The binder covers a surface made of one target helix, the loop that follows it, and a neighboring patch of loops and strands. The target is an archaeal secondary thiamine-phosphate synthase enzyme, or possibly one domain of it, and the binder is a helical minibinder of 92 residues.

Target sequence: MIINKSLKINSNSNFQIIDITNEISRILDEIKFNEPNSISNGILTIFTKHSTSAIVVNENERGLLSDFEFILDELVADKNNYAHDRIDNNASSHLKSFLLGSSETIPIVDGKIDLGTWQSIFFVELDGPRRNRTIDLVFIGE

Starting binder: GYRREADALYRRLQRRVDRAIRDSGGNYSLLLRVEDENLKRAQRFYQRVKARKDDPEAQRVAEAFKRRYLELAFSFKDYRNRVRDRNRDRDR

Here is the predicted structure of the unmutated complex.
Amino acid sequence: MIINKSLKINSNSNFQIIDITNEISRILDEIKFNEPNSISNGILTIFTKHSTSAIVVNENERGLLSDFEFILDELVADKNNYAHDRIDNNASSHLKSFLLGSSETIPIVDGKIDLGTWQSIFFVELDGPRRNRTIDLVFIGE
Amino acid sequence: GYRREADALYRRLQRRVDRAIRDSGGNYSLLLRVEDENLKRAQRFYQRVKARKDDPEAQRVAEAFKRRYLELAFSFKDYRNRVRDRNRDRDR
Repeated sequence: MIINKSLKINSNSNFQIIDITNEISRILDEIKFNEPNSISNGILTIFTKHSTSAIVVNENERGLLSDFEFILDELVADKNNYAHDRIDNNASSHLKSFLLGSSETIPIVDGKIDLGTWQSIFFVELDGPRRNRTIDLVFIGE
Repeated sequence: GYRREADALYRRLQRRVDRAIRDSGGNYSLLLRVEDENLKRAQRFYQRVKARKDDPEAQRVAEAFKRRYLELAFSFKDYRNRVRDRNRDRDR
């Protein structure tokens, strides 16, 4: 069985790490209400539809998230005479997205998103604020 | 009828959440168990009532119950995550 859902998010700043774990869990709970025999074991693929954003999985700890922002800024300077900045002036946001990636795949086990205790699923805004950022959720399983 | 059953079940599930919050003492595993048991009970009720496809009132009751329960479950997940995070901070 394959079930497609989407999640729409607004971001409030240029860089923002948004924990979407509970929203995804709520979507899976609703799927199970509607389809009692669906998606007990399988996978969830999470894909951002925006090339200035990313999907990552890690610990939702304030210090770690601050370090993440710091390291990302060290790796990708905001301005560096990038060729893309001649068009859109957001090359650094795209480059950060290249480094982070646009998708994650998570096991579904016993009808649950099988994350480790300290893992959260994040949508990373790299070029905000933005409205109606779209994240595709594809549930595949039995 | 089904509305009374839905209200009674919702109140019972809410009381289980409230007791878990009050009495768990930060026991994350207990909170997960309560969440799982509540979801299974809610799903069984929803499926039974939703199966009455010829009964528009049963359909309305089932959907209203599902929405109320998902709201309760969402807030409990938020609480559970705060307990997890508090336990990590204490263990540092």

All structures and binding effects described here are computed, not measured. Each step mutates the running best, which at first is the starting binder.

## Step 1: R88L

What happens when R88L puts leucine in place of an arginine in the binder's third helix? The mutation is predicted to diminish binding, so the starting design stays. R88 lies against the target's E59, E61 and W118 and forms a salt bridge with E59. Leucine cannot pair with an acid, which may matter here, but the variant has no reliable pose to inspect.

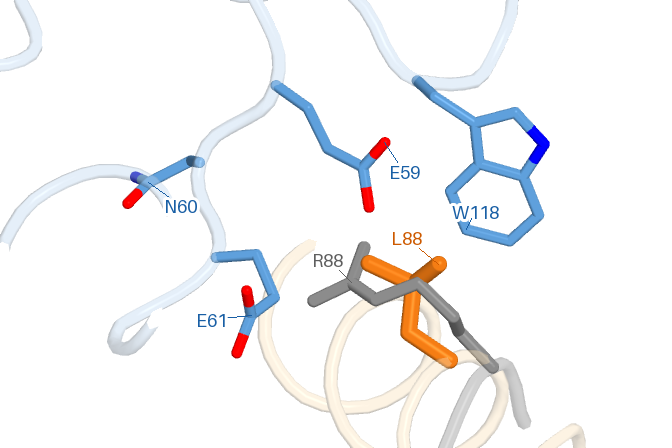
R88L near the target's E59, E61 and W118, with the old side chain gray, the new one orange and target residues blue. These views use one predicted model apiece and draw its polar contacts as dashes; some don't hold up in repeat predictions, and the text doesn't count them.

## Step 2: A42L and K77F

How does the binder fare with A42L in its second helix and K77F in its third? The pair is predicted to destabilize the complex greatly and is dropped. A42 touches the target's F33, while K77 rests on the target's N22 and S25 and pairs with its D29. Leucine could crowd F33, and phenylalanine removes a complementary charge. With no dependable pose, either could be responsible.

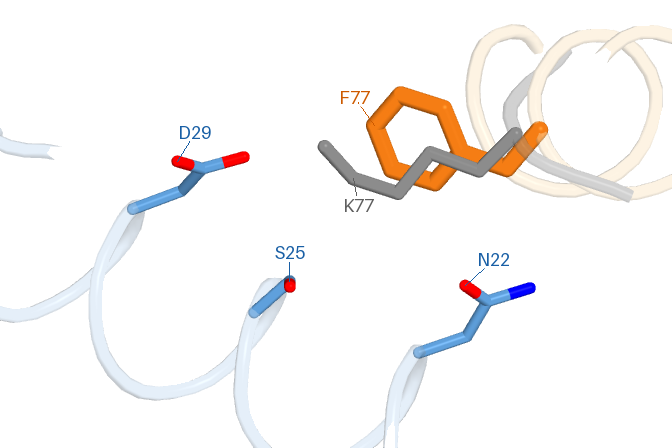
K77F beside the target's N22, S25 and D29, with the variant laid onto the earlier design's pose.

## Step 3: L39Y and R88L

What if R88L is combined with L39Y in the second helix? Together they are predicted to boost binding, and both enter the running best. L39 packed against the target's D29 and F33. Tyrosine keeps the F33 contact and adds a hydrogen bond to the backbone of the target's K32. L88 gives up the salt bridge and settles against the target's T117 and W118. Since this variant differs from that of step 1 only by L39Y, the tyrosine appears to supply the gain.

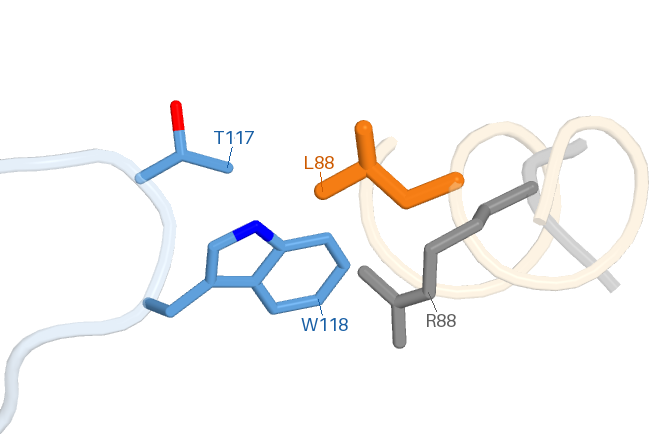
R88L by the target's T117 and W118, with the old binder laid onto the new pose.

## Step 4: K66T and K77N

What follows when K66T and K77N replace two lysines in the third helix? A large loss of binding is predicted, and neither is kept. K66 pairs with the target's E30, leans on its F33 and hydrogen-bonds to its N34. K77 bonds to the target's S25 and pairs with its D29. Short, neutral side chains cannot make these salt bridges, a plausible cause, though the variant's placement is uncertain.

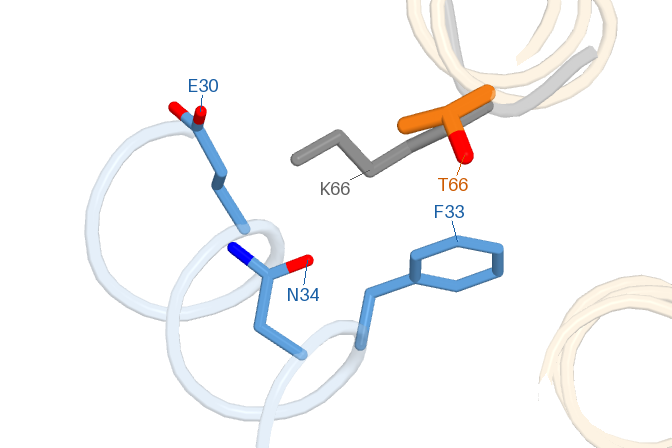
K66T next to the target's E30, F33 and N34.

## Step 5: Y69D

What does Y69D, in the third helix, do to the complex? It is predicted to be very harmful and is discarded. Y69 is among the binder side chains surrounding the target's F33. No trustworthy pose emerges, but swapping an aromatic ring for a small acid probably uncovers F33 and places a charge beside a nonpolar surface.

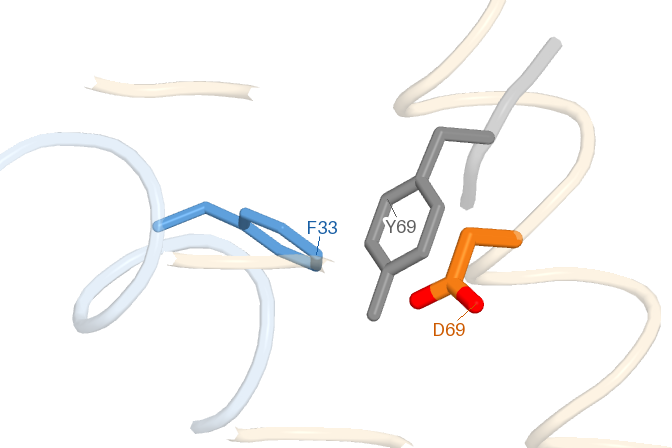
Y69D and the target's F33.

## Step 6: K66E and L88F

How do K66E and L88F work out together? They are predicted to diminish binding sharply, leaving the running best unchanged. Glutamate puts a negative charge where K66 paired with the target's E30, so repulsion is likely. Phenylalanine also adds bulk where L88 meets the target's T117 and W118. The variant has no convincing pose, and the two effects cannot be separated.

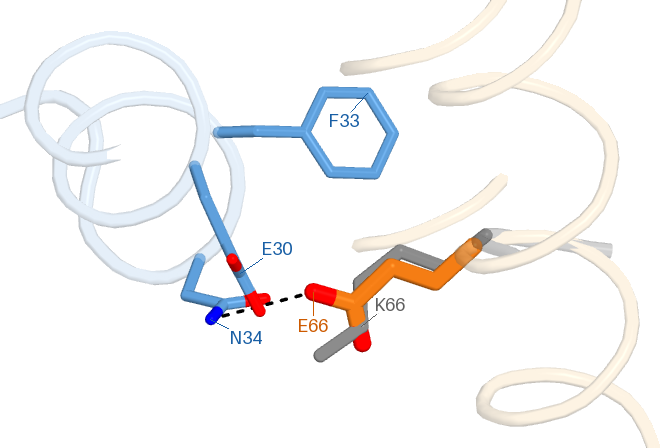
K66E facing the target's E30, F33 and N34.

## Step 7: L70F

What comes of L70F, which puts a ring in the third helix? It is predicted to stabilize the complex and joins the running best. L70 touched only the target's E30, whereas F70 spreads across the target's R26, D29, E30 and F33. A broad ring seems to suit this helix face, where even charged side chains offer carbon stems to pack against. The binder's Y39 also shifts its hydrogen bonding from the target's K32 backbone to that of D29 and F33.

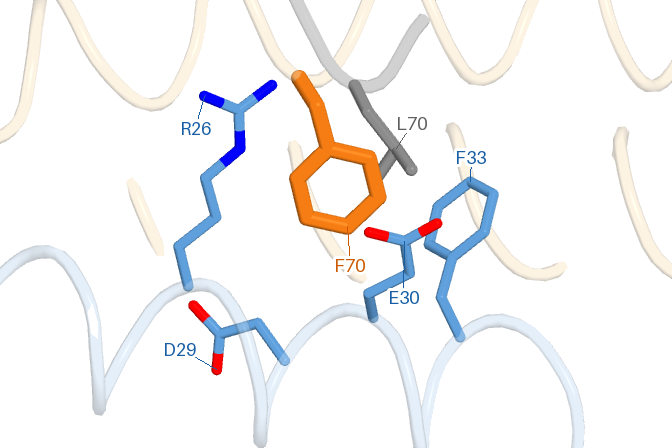
L70F against the target's R26, D29, E30 and F33.

## Step 8: F70E and L88N

What is the effect of making two nonpolar positions polar with F70E and L88N? The prediction is a strongly destabilized complex, so both are set aside. Glutamate replaces the F70 ring with a negative charge near the target's acidic D29 and E30. Asparagine offers less nonpolar surface than L88, which now touches the target's E59 and W118. Both could contribute, although no reliable pose confirms it.

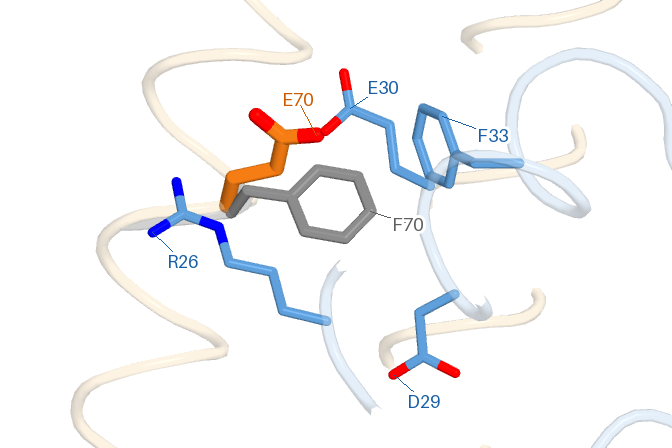
F70E near the target's R26, D29, E30 and F33, with the variant laid onto the earlier design's pose.

## Step 9: Y39L

What happens if Y39L restores the original leucine? The reversal is predicted to be very harmful, and tyrosine stays. Leucine still touches the target's F33, but loses the packing on D29 and the hydrogen bonds to the backbone of both residues. The binder's D36 regains a salt bridge with the target's K112, apparently too little to compensate. This supports the reading of step 3: the position benefits from a ring tipped with a hydroxyl.

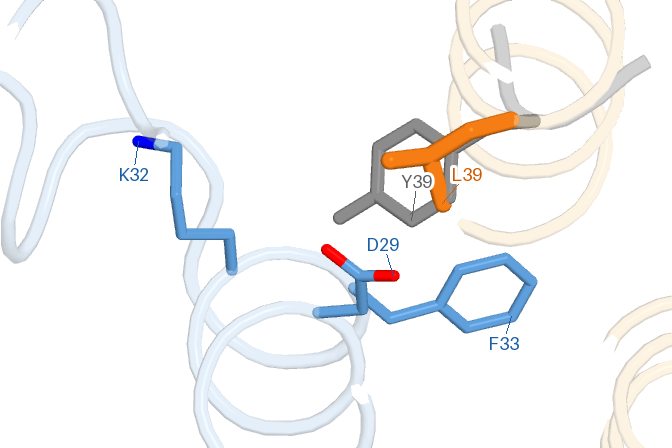
Y39L alongside the target's D29, K32 and F33.

## Step 10: Q43D and D78L

Where do Q43D in the second helix and D78L in the third leave the design? They are predicted to diminish binding greatly and are not retained. Q43 hydrogen-bonds to the backbone of the target's K32 and lies on its F33 and P36. D78 hydrogen-bonds to the target's N22. Aspartate is shorter than glutamine and lacks its donor group, while leucine's side chain cannot hydrogen-bond. Either loss may count, as the pose is unresolved.

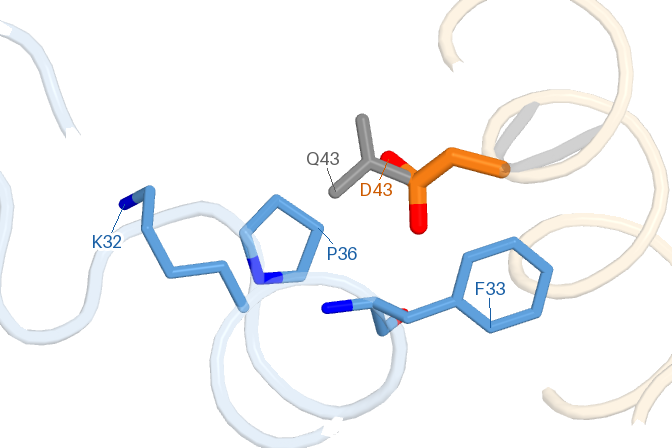
Q43D by the target's K32, F33 and P36, with the variant laid onto the earlier design's pose.

## Step 11: F74N and N81S

How does the third helix respond to the smaller side chains of F74N and N81S? The pair is predicted to boost binding greatly and becomes part of the running best. F74 lay on the target's N22, E23 and R26, a polar patch. N74 both touches R26 and hydrogen-bonds to it, while S81 preserves the bond that N81 made to N22.

Farther along, the binder's R84 gains a salt bridge with the target's D19 and a bond to its Q119 backbone, and the binder's Y28 reaches the target's T117. Less bulk may let the helices seat better, but neither mutation can be credited alone.

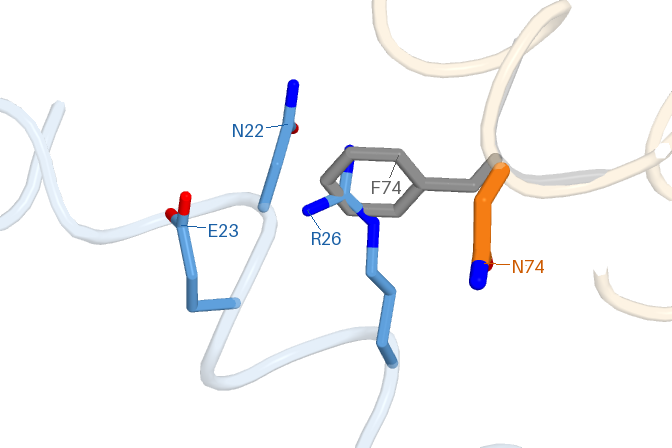
F74N beside the target's N22, E23 and R26.

## Step 12: Q43Y and L88D

What do Q43Y and L88D bring? They are predicted to destabilize the complex severely, and both are dropped. Y43 keeps contact with the target's F33 but loses P36 and the bond to the K32 backbone. The binder's Y39 loses its backbone bonds too, suggesting that the added ring disturbs its neighbor. D88 makes no lasting contact where leucine touched the target's E59, E61 and W118, perhaps because the acids repel it.

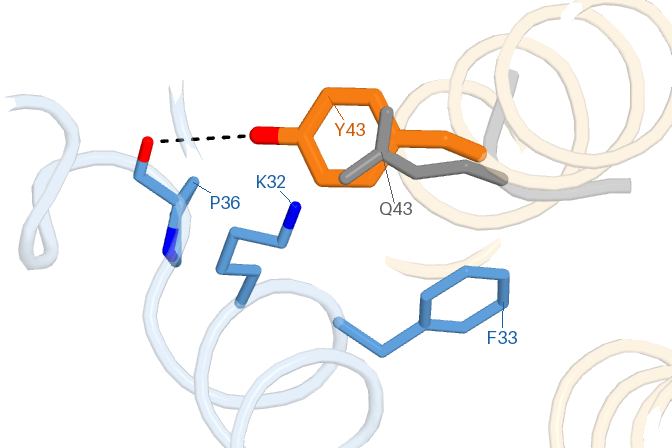
Q43Y near the target's K32, F33 and P36.

## Step 13: R84I and D89L

What results when R84I and D89L remove two charges late in the third helix? The pair is predicted to be harmful and is not kept. R84 pairs with the target's D19 and hydrogen-bonds to its S120 and the backbone of T117 and Q119. Isoleucine merely packs on the target's T117 and W118. L89 escapes the like charge of the target's E61 but forfeits a salt bridge with its R62. The lost polar contacts probably outweigh that relief.

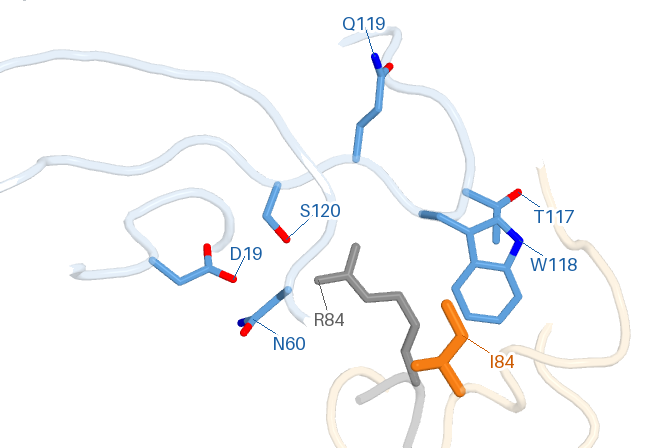
R84I among the target's D19, N60, T117, W118, Q119 and S120.

## Step 14: R92G

Does anything change when R92G removes the binder's terminal side chain? The mutation is predicted to be harmless but brings no clear gain, so arginine remains. R92 packs against the target's E61 and forms a salt bridge with it, whereas glycine only grazes it. An exposed ion pair at a flexible chain end may be worth little.

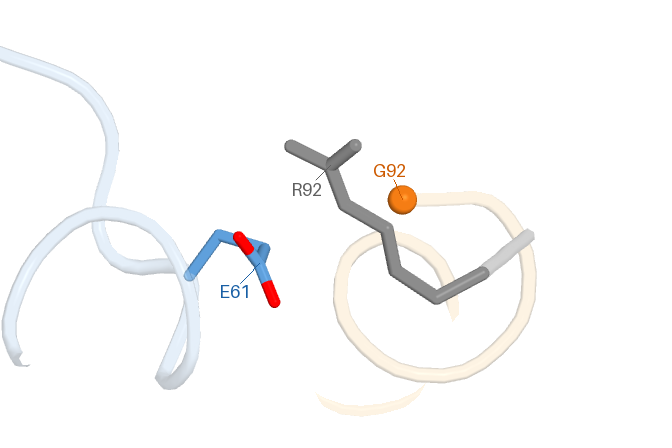
R92G and the target's E61.

## Step 15: Y46L and D89L

What if D89L is paired with Y46L in the second helix? Predicted binding diminishes steeply, and the running best stands. Y46 helps enclose the target's F33, which leucine may cover less well, and D89L again removes the partner of the target's R62. Without a credible pose or a test of either mutation alone, the cause remains open.

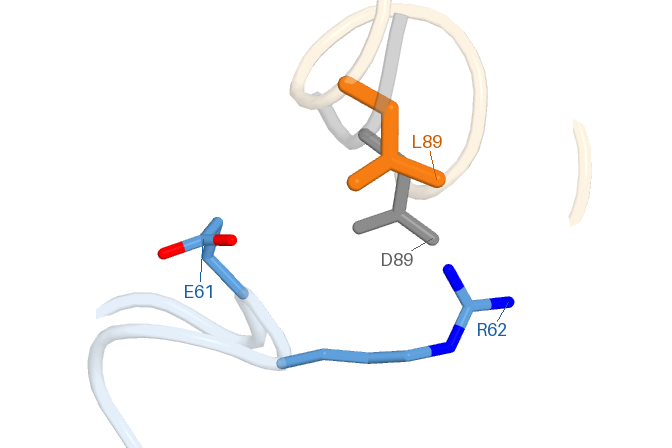
D89L next to the target's E61 and R62.

## Step 16: Q47F and F70L

How does the design fare with Q47F in the second helix and F70L in the third? The combination is predicted to be very harmful and is discarded. F47 lies along the target's F33, N34, E35 and P36, but gives up glutamine's bonds to the F33 and N34 backbone. L70 touches only the target's E30, losing D29 and F33. Step 7 suggests that this reversal carries some of the cost, while the share of Q47F is unknown.

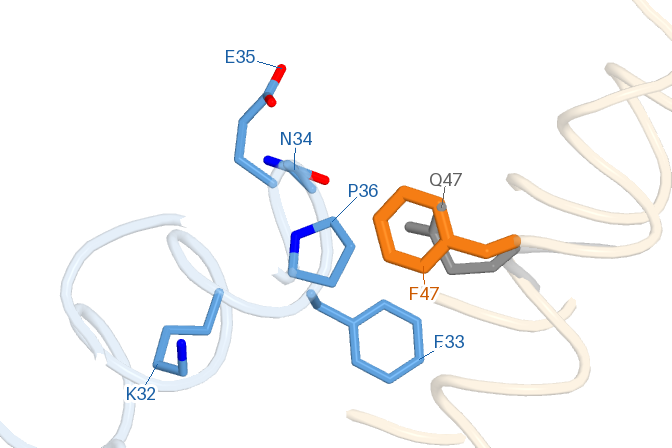
Q47F along the target's K32, F33, N34, E35 and P36.

## Step 17: K66N

What does K66N do by itself? It is predicted to diminish binding, so lysine is retained. Asparagine still touches the target's F33 but loses the salt bridge to E30 and the hydrogen bond to N34. Length and positive charge both seem useful here, consistent with the paired mutations of steps 4 and 6.

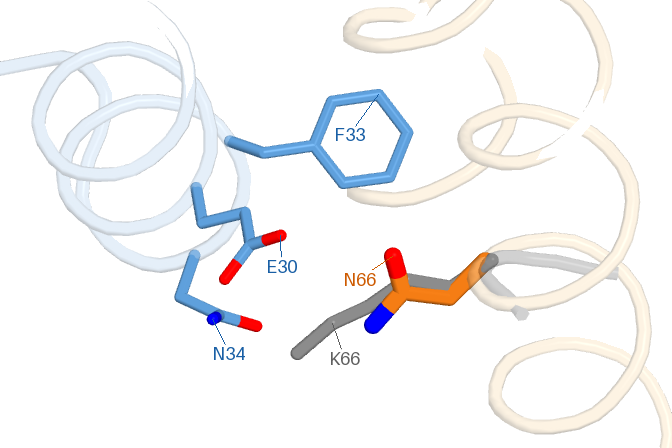
K66N by the target's E30, F33 and N34.

## What the target wants

The best design is the one from step 11, carrying L39Y, L70F, F74N, N81S and R88L. It is predicted to bind far better than the start, with a confidently modelled interface.

Final binder: GYRREADALYRRLQRRVDRAIRDSGGNYSLLLRVEDENYKRAQRFYQRVKARKDDPEAQRVAEAFKRRYFELANSFKDYRSRVRDRNLDRDR

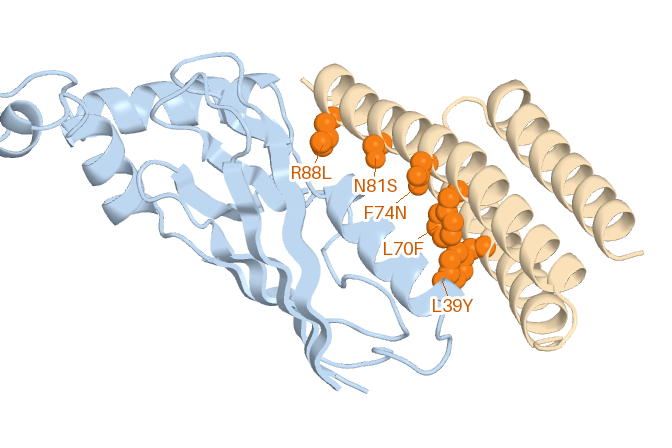
The final complex, with the target pale blue, the binder pale orange and side chains that differ from the start as orange spheres.

The predictions favor enclosing the target's F33 with aromatic side chains. The binder's Y39, Y69 and F70 have the clearest support, with A42 and Y46 completing the enclosure. Hydrogen bonds from the binder's Y39, Q43 and Q47 hold the nearby target backbone, and lysines at binder positions 66 and 77 complement the target's E30 and D29.

Toward the target's N22 and R26, the predictions favor small polar side chains, as in the binder's N74, D78 and S81. Beyond them, the binder's R84 links the target's D19 with its T117 to S120 stretch. Leucine at binder position 88 is compatible with the target's W118 but has no demonstrated benefit of its own, and the binder's R92 appears dispensable.

The predictions argue against placing acids beside the target's D29, E30 or F33, shrinking the rings around F33, or trading well-placed salt bridges and backbone hydrogen bonds for nonpolar contact alone.